Tuning a nanobody against a Halomonas oxidoreductase

The target was the oxidoreductase molybdopterin-binding domain-containing protein from Halomonas, with this sequence: MAATVLRRYMRSYPWRSWVLGVGLGVLLTPTTSMAETLRLIDGDDTKAISVDQLRQQSNHQFDLFDPYQGESVTMRGMPFKDFLTRHFGRVPTTLSFTAWDGYQVTLDGWEDANWYLVTIEDDQPLTLRSRGPVRLVERDYANRDVNNLREFNNWIWMIRSIEAVGSS

The starting nanobody, numbered sequentially rather than by an antibody scheme, was: QVQLQESGGGLVQAGGSLRLSCAASGNTDDIFYLGWYRQAPGKEREFVAGIRFGGTNYADSVKGRFTISRDNAKNTVYLQMNSLKPEDTAVYYCAAFTEDKVELYWGQGTQVTVSS

Predicted complex (target, then binder):
């Protein structure tokens, strides 16, 4: 299992800053955020989907008590199973996720319709600071103890990439 | 701007323990993520542990042996490393996300050497 996920990734932007010159030599450098894309990897195929596109496709809204925030949150996203079918042409059995902090996890179970990609919470786009820009959550977790965060270990924050592992 | 300084590294025999510290200075109110990474000779830098938003995450190779914790009053994050193995030998780096950019701020690193 490789901890290195960058072999086939295209160059991250921002590697350039935009400059606005003023008479005092002050330069304003717009930052192109790498968090503006979600990368999908399927064998040798790699593509990047803009987070703005994902937000526009986030047509499902639901209220959920978020165990990690300790409060109810109005979430907006899309069914993960539909997302996988659209972008991978199937529902891969096994996916490897990489977060922006380098955390990596490999998980199964994606035929379960409970999984949602979430891009908006309380009418605000998610950012790295707010566990985004893309989260994976379960819409219905039944009788799990919301005070026992280990029961929610498979929720994923700050998603950078999703890779189909060993499936065709 | 944020600056990170690691300390607590050293030489320890296998099975021993070390506690690493990372002191943050500068605009520390903007920090929303702190993590530990390591780079062994001839290997790429890898994630070890992170603390974020009510949760902690660990690389599988250290789960159960390492514990990350944070003292917000001191702007300091700790890595308690127990049951150390020679495979844990590496330079350990502290890293942070802040609100003002998407790249991690990195510390300078502290060497941990575990002898068998």
């Amino acid at each position: 299992m490789a901890a290195t996920v960058l072999r086939r990734y295209m160059r991250s932007y921002p590697w350039r800053s935009w400059v606005l010159g003023v008479g005092l030599g002050v330069l304003l450098t717009p930052t192109t955020s790498m968090a503006e894309t979600l990368r999908l990897i399927d064998g040798d195929d790699t593509k990047a989907i803009s987070v703005d596109q994902l937000r526009q496709q986030s047509n499902h809204q639901f209220d959920l008590f978020d165990p990690y925030q300790g409060e109810s949150v109005t979430m907006r996203g899309m069914p993960f199973k539909d997302f996988l079918t659209r972008h991978f042409g199937r529902v891969p059995t096994t996916l490897s996720f990489t977060a922006w902090d380098g955390y990596q996890v490999t998980l199964d179970g994606w035929e379960d319709a409970n999984w949602y990609l979430v891009t908006i919470e309380d009418d605000q786009p998610l950012t790295l600071r707010s566990r985004g820009p893309v989260r994976l959550v379960e819409r219905d977790y039944a009788n799990r103890d919301v005070n026992n965060l280990r029961e929610f270990n498979n929720w994923i924050w700050m998603i950078r990439s999703i890779e189909a592992v060993g499936s065709s | 701007q944020v600056q990170l300084q690691e300390s607590g590294g050293g030489l320890v025999q296998a099975g021993g323990s070390l506690r690493l510290s990372c002191a943050a200075s500068g605009n520390t109110d903007d920090i929303f993520y702190l993590g530990w990474y390591r780079q062994a000779p001839g290997k790429e830098r890898e994630f070890v542990a992170g603390i974020r938003f009510g949760g902690t995450n660990y690389a599988d190779s250290v789960k159960g042996r390492f514990t990350i914790s944070r003292d917000n009053a001191k702007n300091t994050v700790y890595l308690q490393m127990n049951s150390l193995k020679p495979e844990d030998t590496a330079v350990y780096y502290c890293a942070a996300f802040t609100e003002d950019k998407v790249e991690l701020y990195w510390g300078q690193g502290t060497q941990v050497t575990v002898s068998s």

Every structure and outcome here reflects a computed view of the interface, not a laboratory measurement.

With F32L included, the binder was predicted to fall far behind its parent, the starting design. In CDR1, F32 had rested against the target's L128 and R129, and with leucine no reliable pose emerged. Leucine is also hydrophobic, so the ring's size or flat face probably mattered.

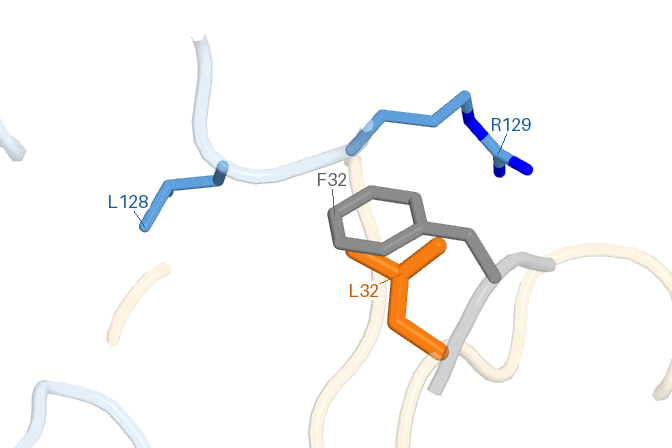
F32L is shown beside target L128 and R129, with the old side chain gray, the new one orange and target residues blue. In every panel, a dashed line is a polar contact in that particular model; the text goes by what most predictions agree on, which may be fewer bonds.

G55A+N57R greatly strengthened predicted binding. In CDR2, alanine met the target's Y68 and W157, where glycine had made no lasting contact. Arginine kept asparagine's contact with target Y103, reached W157, and hydrogen bonded to Y68 and the W155 backbone. The binder shifted, and its R52 traded a salt bridge with target D101 for hydrogen bonds to the L128 and R129 backbones. Fuller coverage of the aromatic patch may explain the gain, though neither replacement was tested alone. This candidate became the parent.

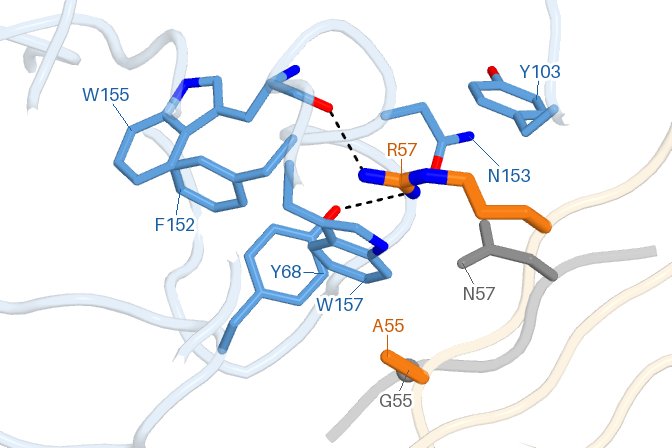
G55A+N57R is shown among target Y68, Y103, W155 and W157.

For F32Y+E103W, modelled binding deteriorated sharply against the parent, and the candidate could not be placed with confidence. The binder's E103 had made no steady contact, while its F32 had lain against target L128 and R129. An added hydroxyl there might have been unwelcome, but the bulky tryptophan could also have been responsible.

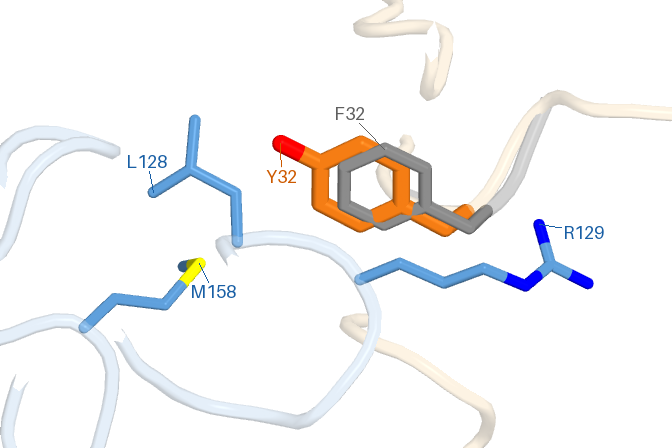
F32Y is overlaid on the parent's pose, near target L128, R129 and M158.

Predicted affinity following Y58N+F97Y turned out much lower. Binder position 58 only grazed target Y103, before and after. In a shifted pose, the binder's Y97 still met target D101 and L128 and added M158, but replaced packing against W100 with a hydrogen bond to its backbone. Burying a hydroxyl may have cost more than that bond repaid, although the contacts did not settle the cause.

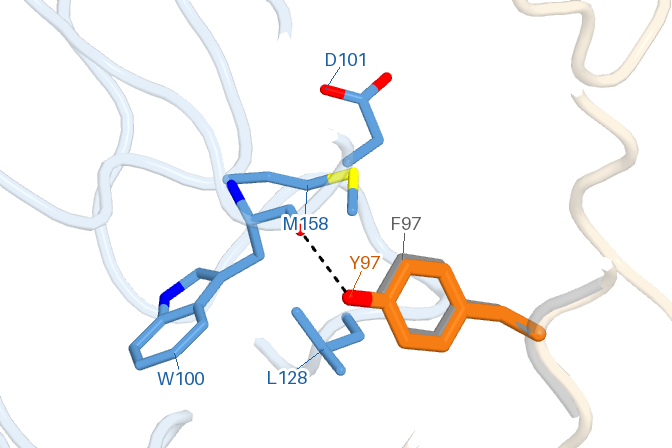
F97Y is shown with target W100, D101, L128 and M158, the parent overlaid on the new pose.

Carrying F32Y+Y33E, the binder was expected to underperform the parent by a wide margin, and its pose was uncertain. Its Y33 had leaned on the target's D101, so glutamate would have set one negative charge beside another. Repulsion was plausible, but could not be separated from the change to F32.

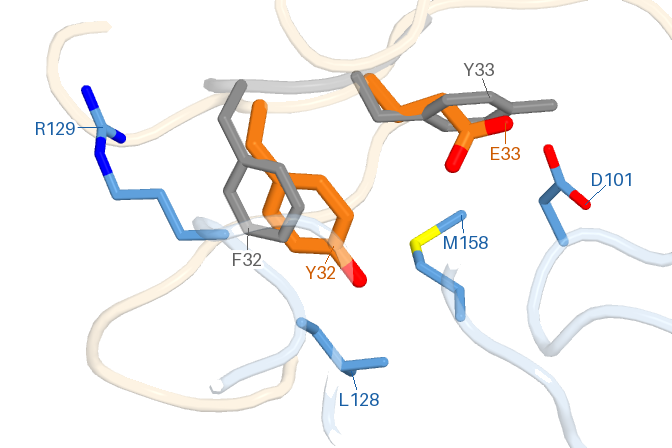
F32Y+Y33E is overlaid on the parent's pose, beside target D101, L128, R129 and M158.

R57Y+D100G severely weakened computed binding and left no dependable pose. The binder's D100 had no stable partner on the target, whereas its R57 had engaged target Y68, Y103, W155 and W157. Losing arginine seemed the likelier cause, though glycine might also have loosened CDR3.

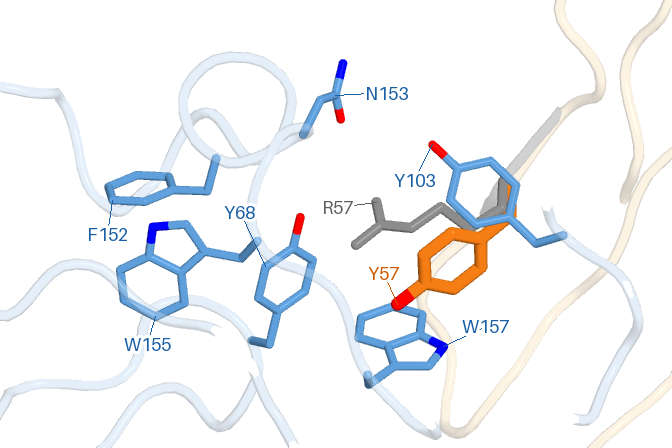
R57Y is overlaid on the parent's pose, among target Y68, Y103, W155 and W157.

For F32L+R52Y, predicted binding dropped far below the parent's. Leucine still touched target L128 and R129, and tyrosine preserved the hydrogen bonds to their backbones. But the binder moved, its Y37 and F97 lost packing against target D101 and W100 respectively, and its R57 exchanged the bond to target W155 for a salt bridge with D101. Since F32L had been damaging alone, this said little about tyrosine at 52.

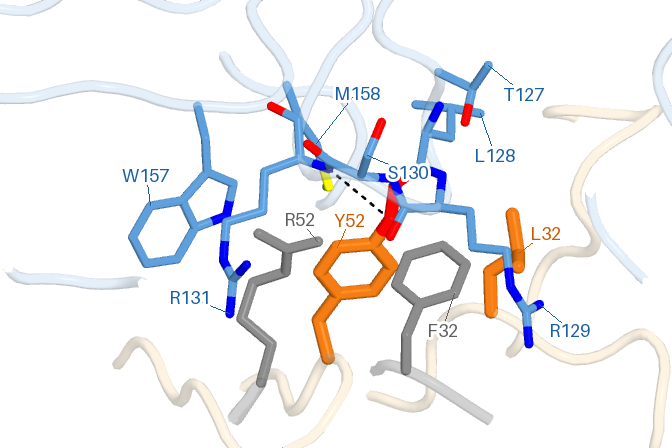
F32L+R52Y is shown with target L128, R129, R131, W157 and M158.

Modelled affinity after F32Y+F97Y came out far lower. The pose shifted, with the binder's Y32 still against target L128 and R129, and its Y97 again bonding to the backbone of target W100 instead of packing on that residue. Both sites may prefer a ring without a hydroxyl, but neither tyrosine was tried by itself.

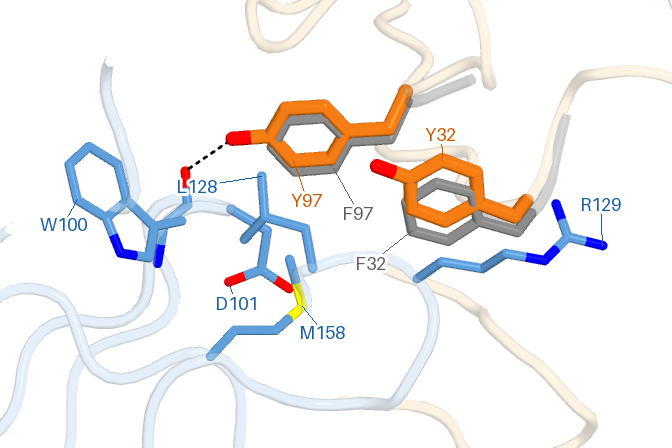
F32Y+F97Y is shown near target W100, D101, L128, R129 and M158, the parent overlaid on the new pose.

With D30Y in place, the binder was predicted to track the parent closely. Its D30 had only brushed target R129, and Y30 hydrogen bonded to that residue through its own backbone. As the pose adjusted, the binder's V102 gained contacts with target S33, A35 and W100, while its E99 lost packing against R129. The new contacts brought no clear benefit, and the replacement was not kept.

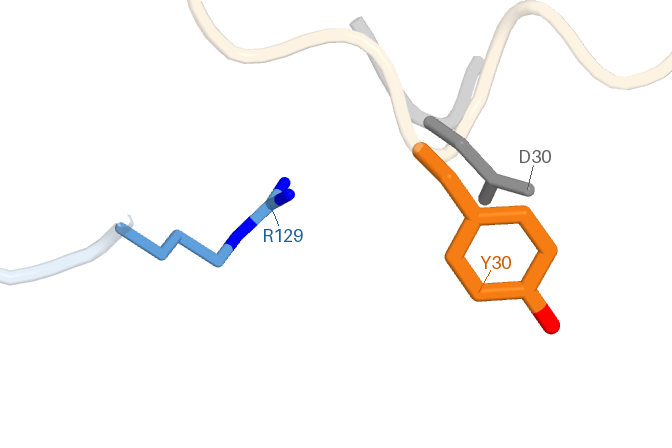
D30Y is shown beside target R129.

E99D+V102T strengthened modelled binding. In CDR3, the shorter aspartate retained both packing and the salt bridge with target R129, and threonine lay against target L128 as valine had. The pose moved, and the backbone of the binder's D30 gained a hydrogen bond to R129. A better fit around that arginine was one possible reading, though the contacts changed little. Both replacements were carried forward into a new parent.

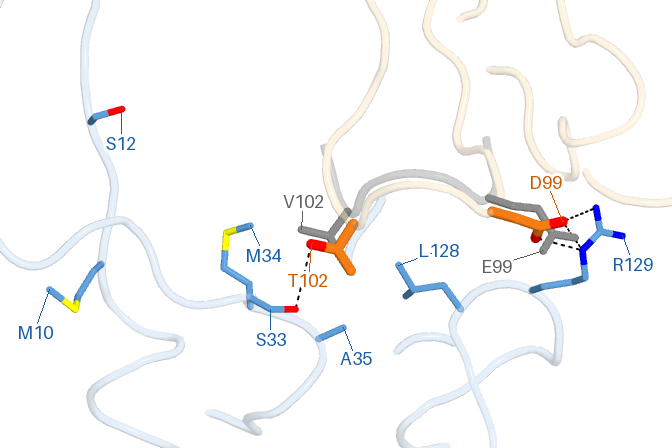
E99D+V102T is shown with target S33, M34, A35, L128 and R129.

For D99S+T102S, computed binding deteriorated steeply. The binder's S99 lost the salt bridge to target R129, and its S102 only skimmed target S33, M34 and L128. Farther away, the binder's A55 lost touch with target Y68 and W157. Removing a charge and a methyl group probably loosened the grip of CDR3, in unknown proportions.

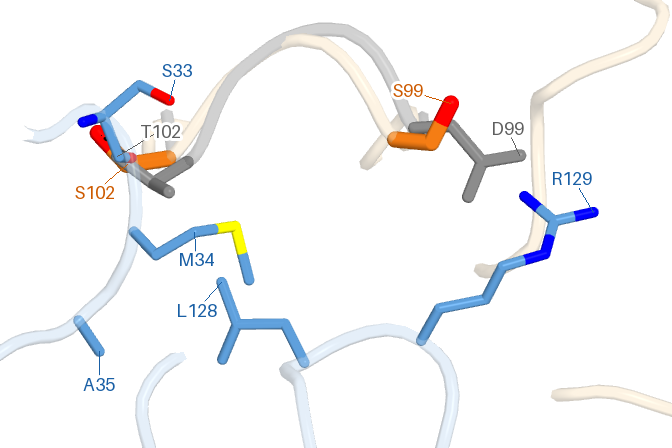
D99S+T102S is shown near target S33, M34, A35, L128 and R129.

Predicted affinity following F32Q proved much lower. Glutamine did not maintain the ring's contacts with target L128 and R129, and in the altered pose the binder's D30 and R52 both lost hydrogen bonds to R129. Together with F32L, this suggested that a broad, nonpolar ring best suited the surface formed by the target's leucine and arginine.

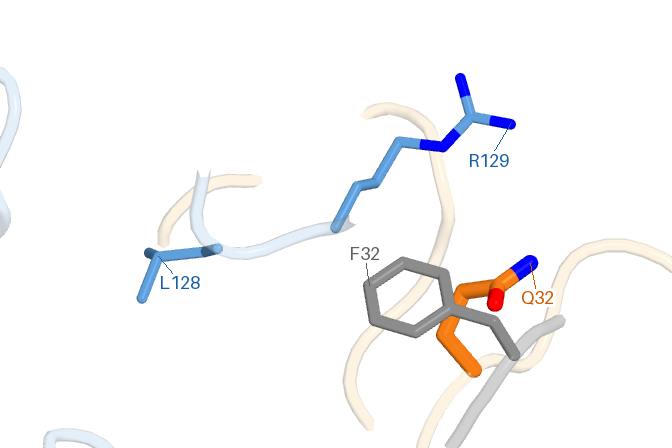
F32Q is shown beside target L128 and R129.

With F53Y+R57L included, the binder was expected to trail the parent badly. Its F53 had scarcely reached the target, whereas Y53 hydrogen bonded to the backbones of target L128 and R131 and packed against R129, R131 and W157. Leucine at 57, however, kept only target Y103, and the binder's R52 lost its bonds to the target backbone as the pose shifted. Those losses apparently outweighed anything tyrosine offered.

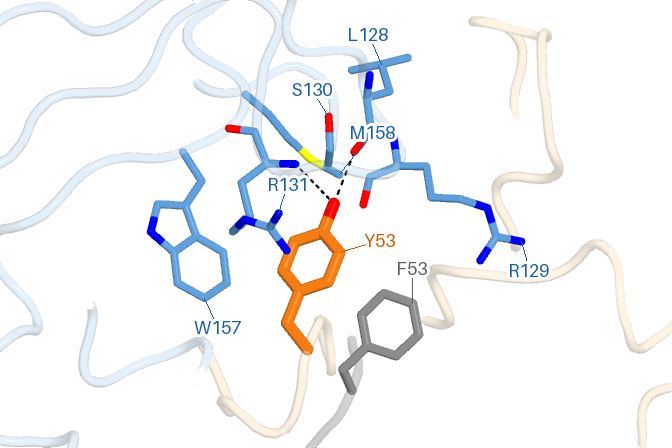
F53Y is shown among target L128, R129, R131, W157 and M158.

R57W greatly weakened predicted binding. Tryptophan still packed against target Y103 and W157, but the hydrogen bond to the W155 backbone disappeared. Because this replacement came alone, it suggested that covering the aromatic patch was not enough, and that arginine's flexible reach and charged, hydrogen-bonding tip mattered.

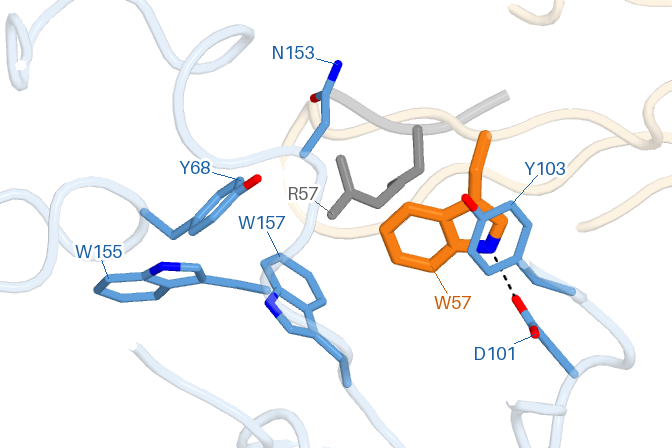
R57W is shown with target Y68, D101, Y103, W155 and W157.

For R52F, modelled binding improved over the parent. The binder's R52 had bonded to the backbones of target L128 and R129, but it had also held a positive charge close to target R131. Phenylalanine packed against R129, R131, W157 and M158, plausibly relieving that repulsion while filling the site. Meanwhile the binder's F32 reached target M158, and its R57 gave up the bond to target W155 and formed a salt bridge with D101. This candidate became the parent.

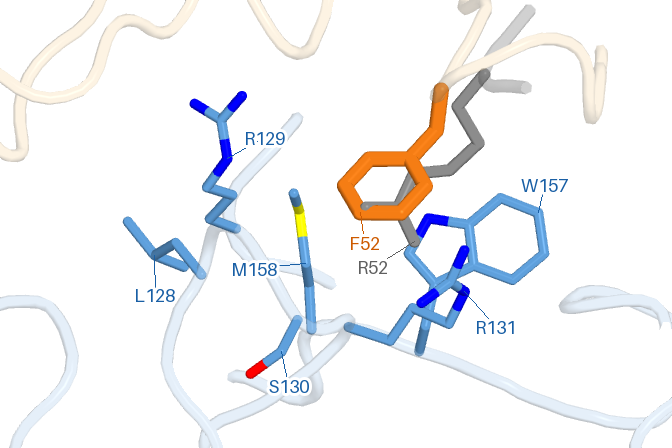
R52F is shown among target L128, R129, R131, W157 and M158.

Computed affinity after F52L+K101T turned out essentially unchanged. Leucine retained target R131, W157 and M158 but not R129, and binder position 101 made no persistent contact with either side chain. Position 52 therefore seemed to need hydrophobic bulk more than an aromatic ring. The parent was retained.

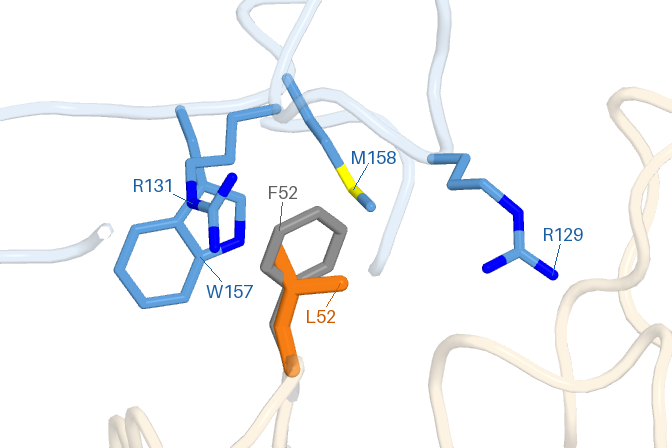
F52L is shown near target R129, R131, W157 and M158, the parent overlaid on the new pose.

The best design overall carried R52F+G55A+N57R+E99D+V102T. It was predicted to bind far better than the start, with a confidently modelled interface, and its sequence was: QVQLQESGGGLVQAGGSLRLSCAASGNTDDIFYLGWYRQAPGKEREFVAGIFFGATRYADSVKGRFTISRDNAKNTVYLQMNSLKPEDTAVYYCAAFTDDKTELYWGQGTQVTVSS

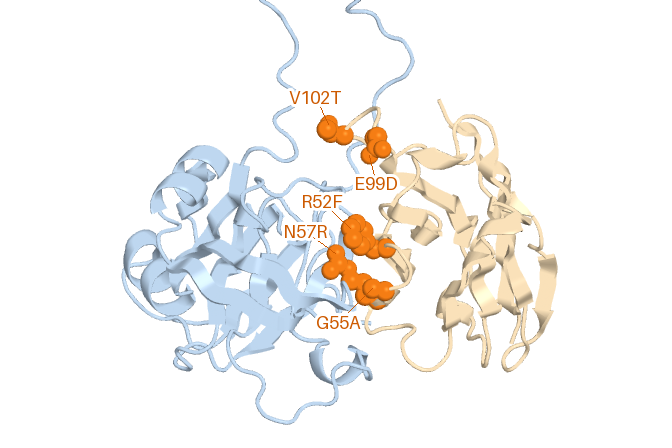
The whole final complex is shown with the target pale blue, the binder pale orange and the side chains that differ from the start as orange spheres.

So what did this target want from a binder? The predictions favored nonpolar side chains against the surface around its L128, R129 and M158. That meant phenylalanine at binder position 32, phenylalanine or perhaps leucine at 52, and probably phenylalanine at 97, which also met target W100. They favored charges with opposite partners, namely the binder's R57 lying across target Y103 and W157 to reach D101, and an acid at binder position 99 for target R129, best seen as D99 together with T102. The binder's small A55, introduced alongside R57, fitted against target Y68 and W157, while its Y33, Y37 and F47 surrounded target D101.

The predictions argued against replacing the binder's F32 or R57, against a positive charge at 52 beside target R131, and against trimming both 99 and 102 to serine. Less certainly, since these came only in pairs, they disfavored tyrosine at 32 or 97 and an acid at 33. Additional contacts or hydrogen bonds were not in themselves a sign of better predicted binding.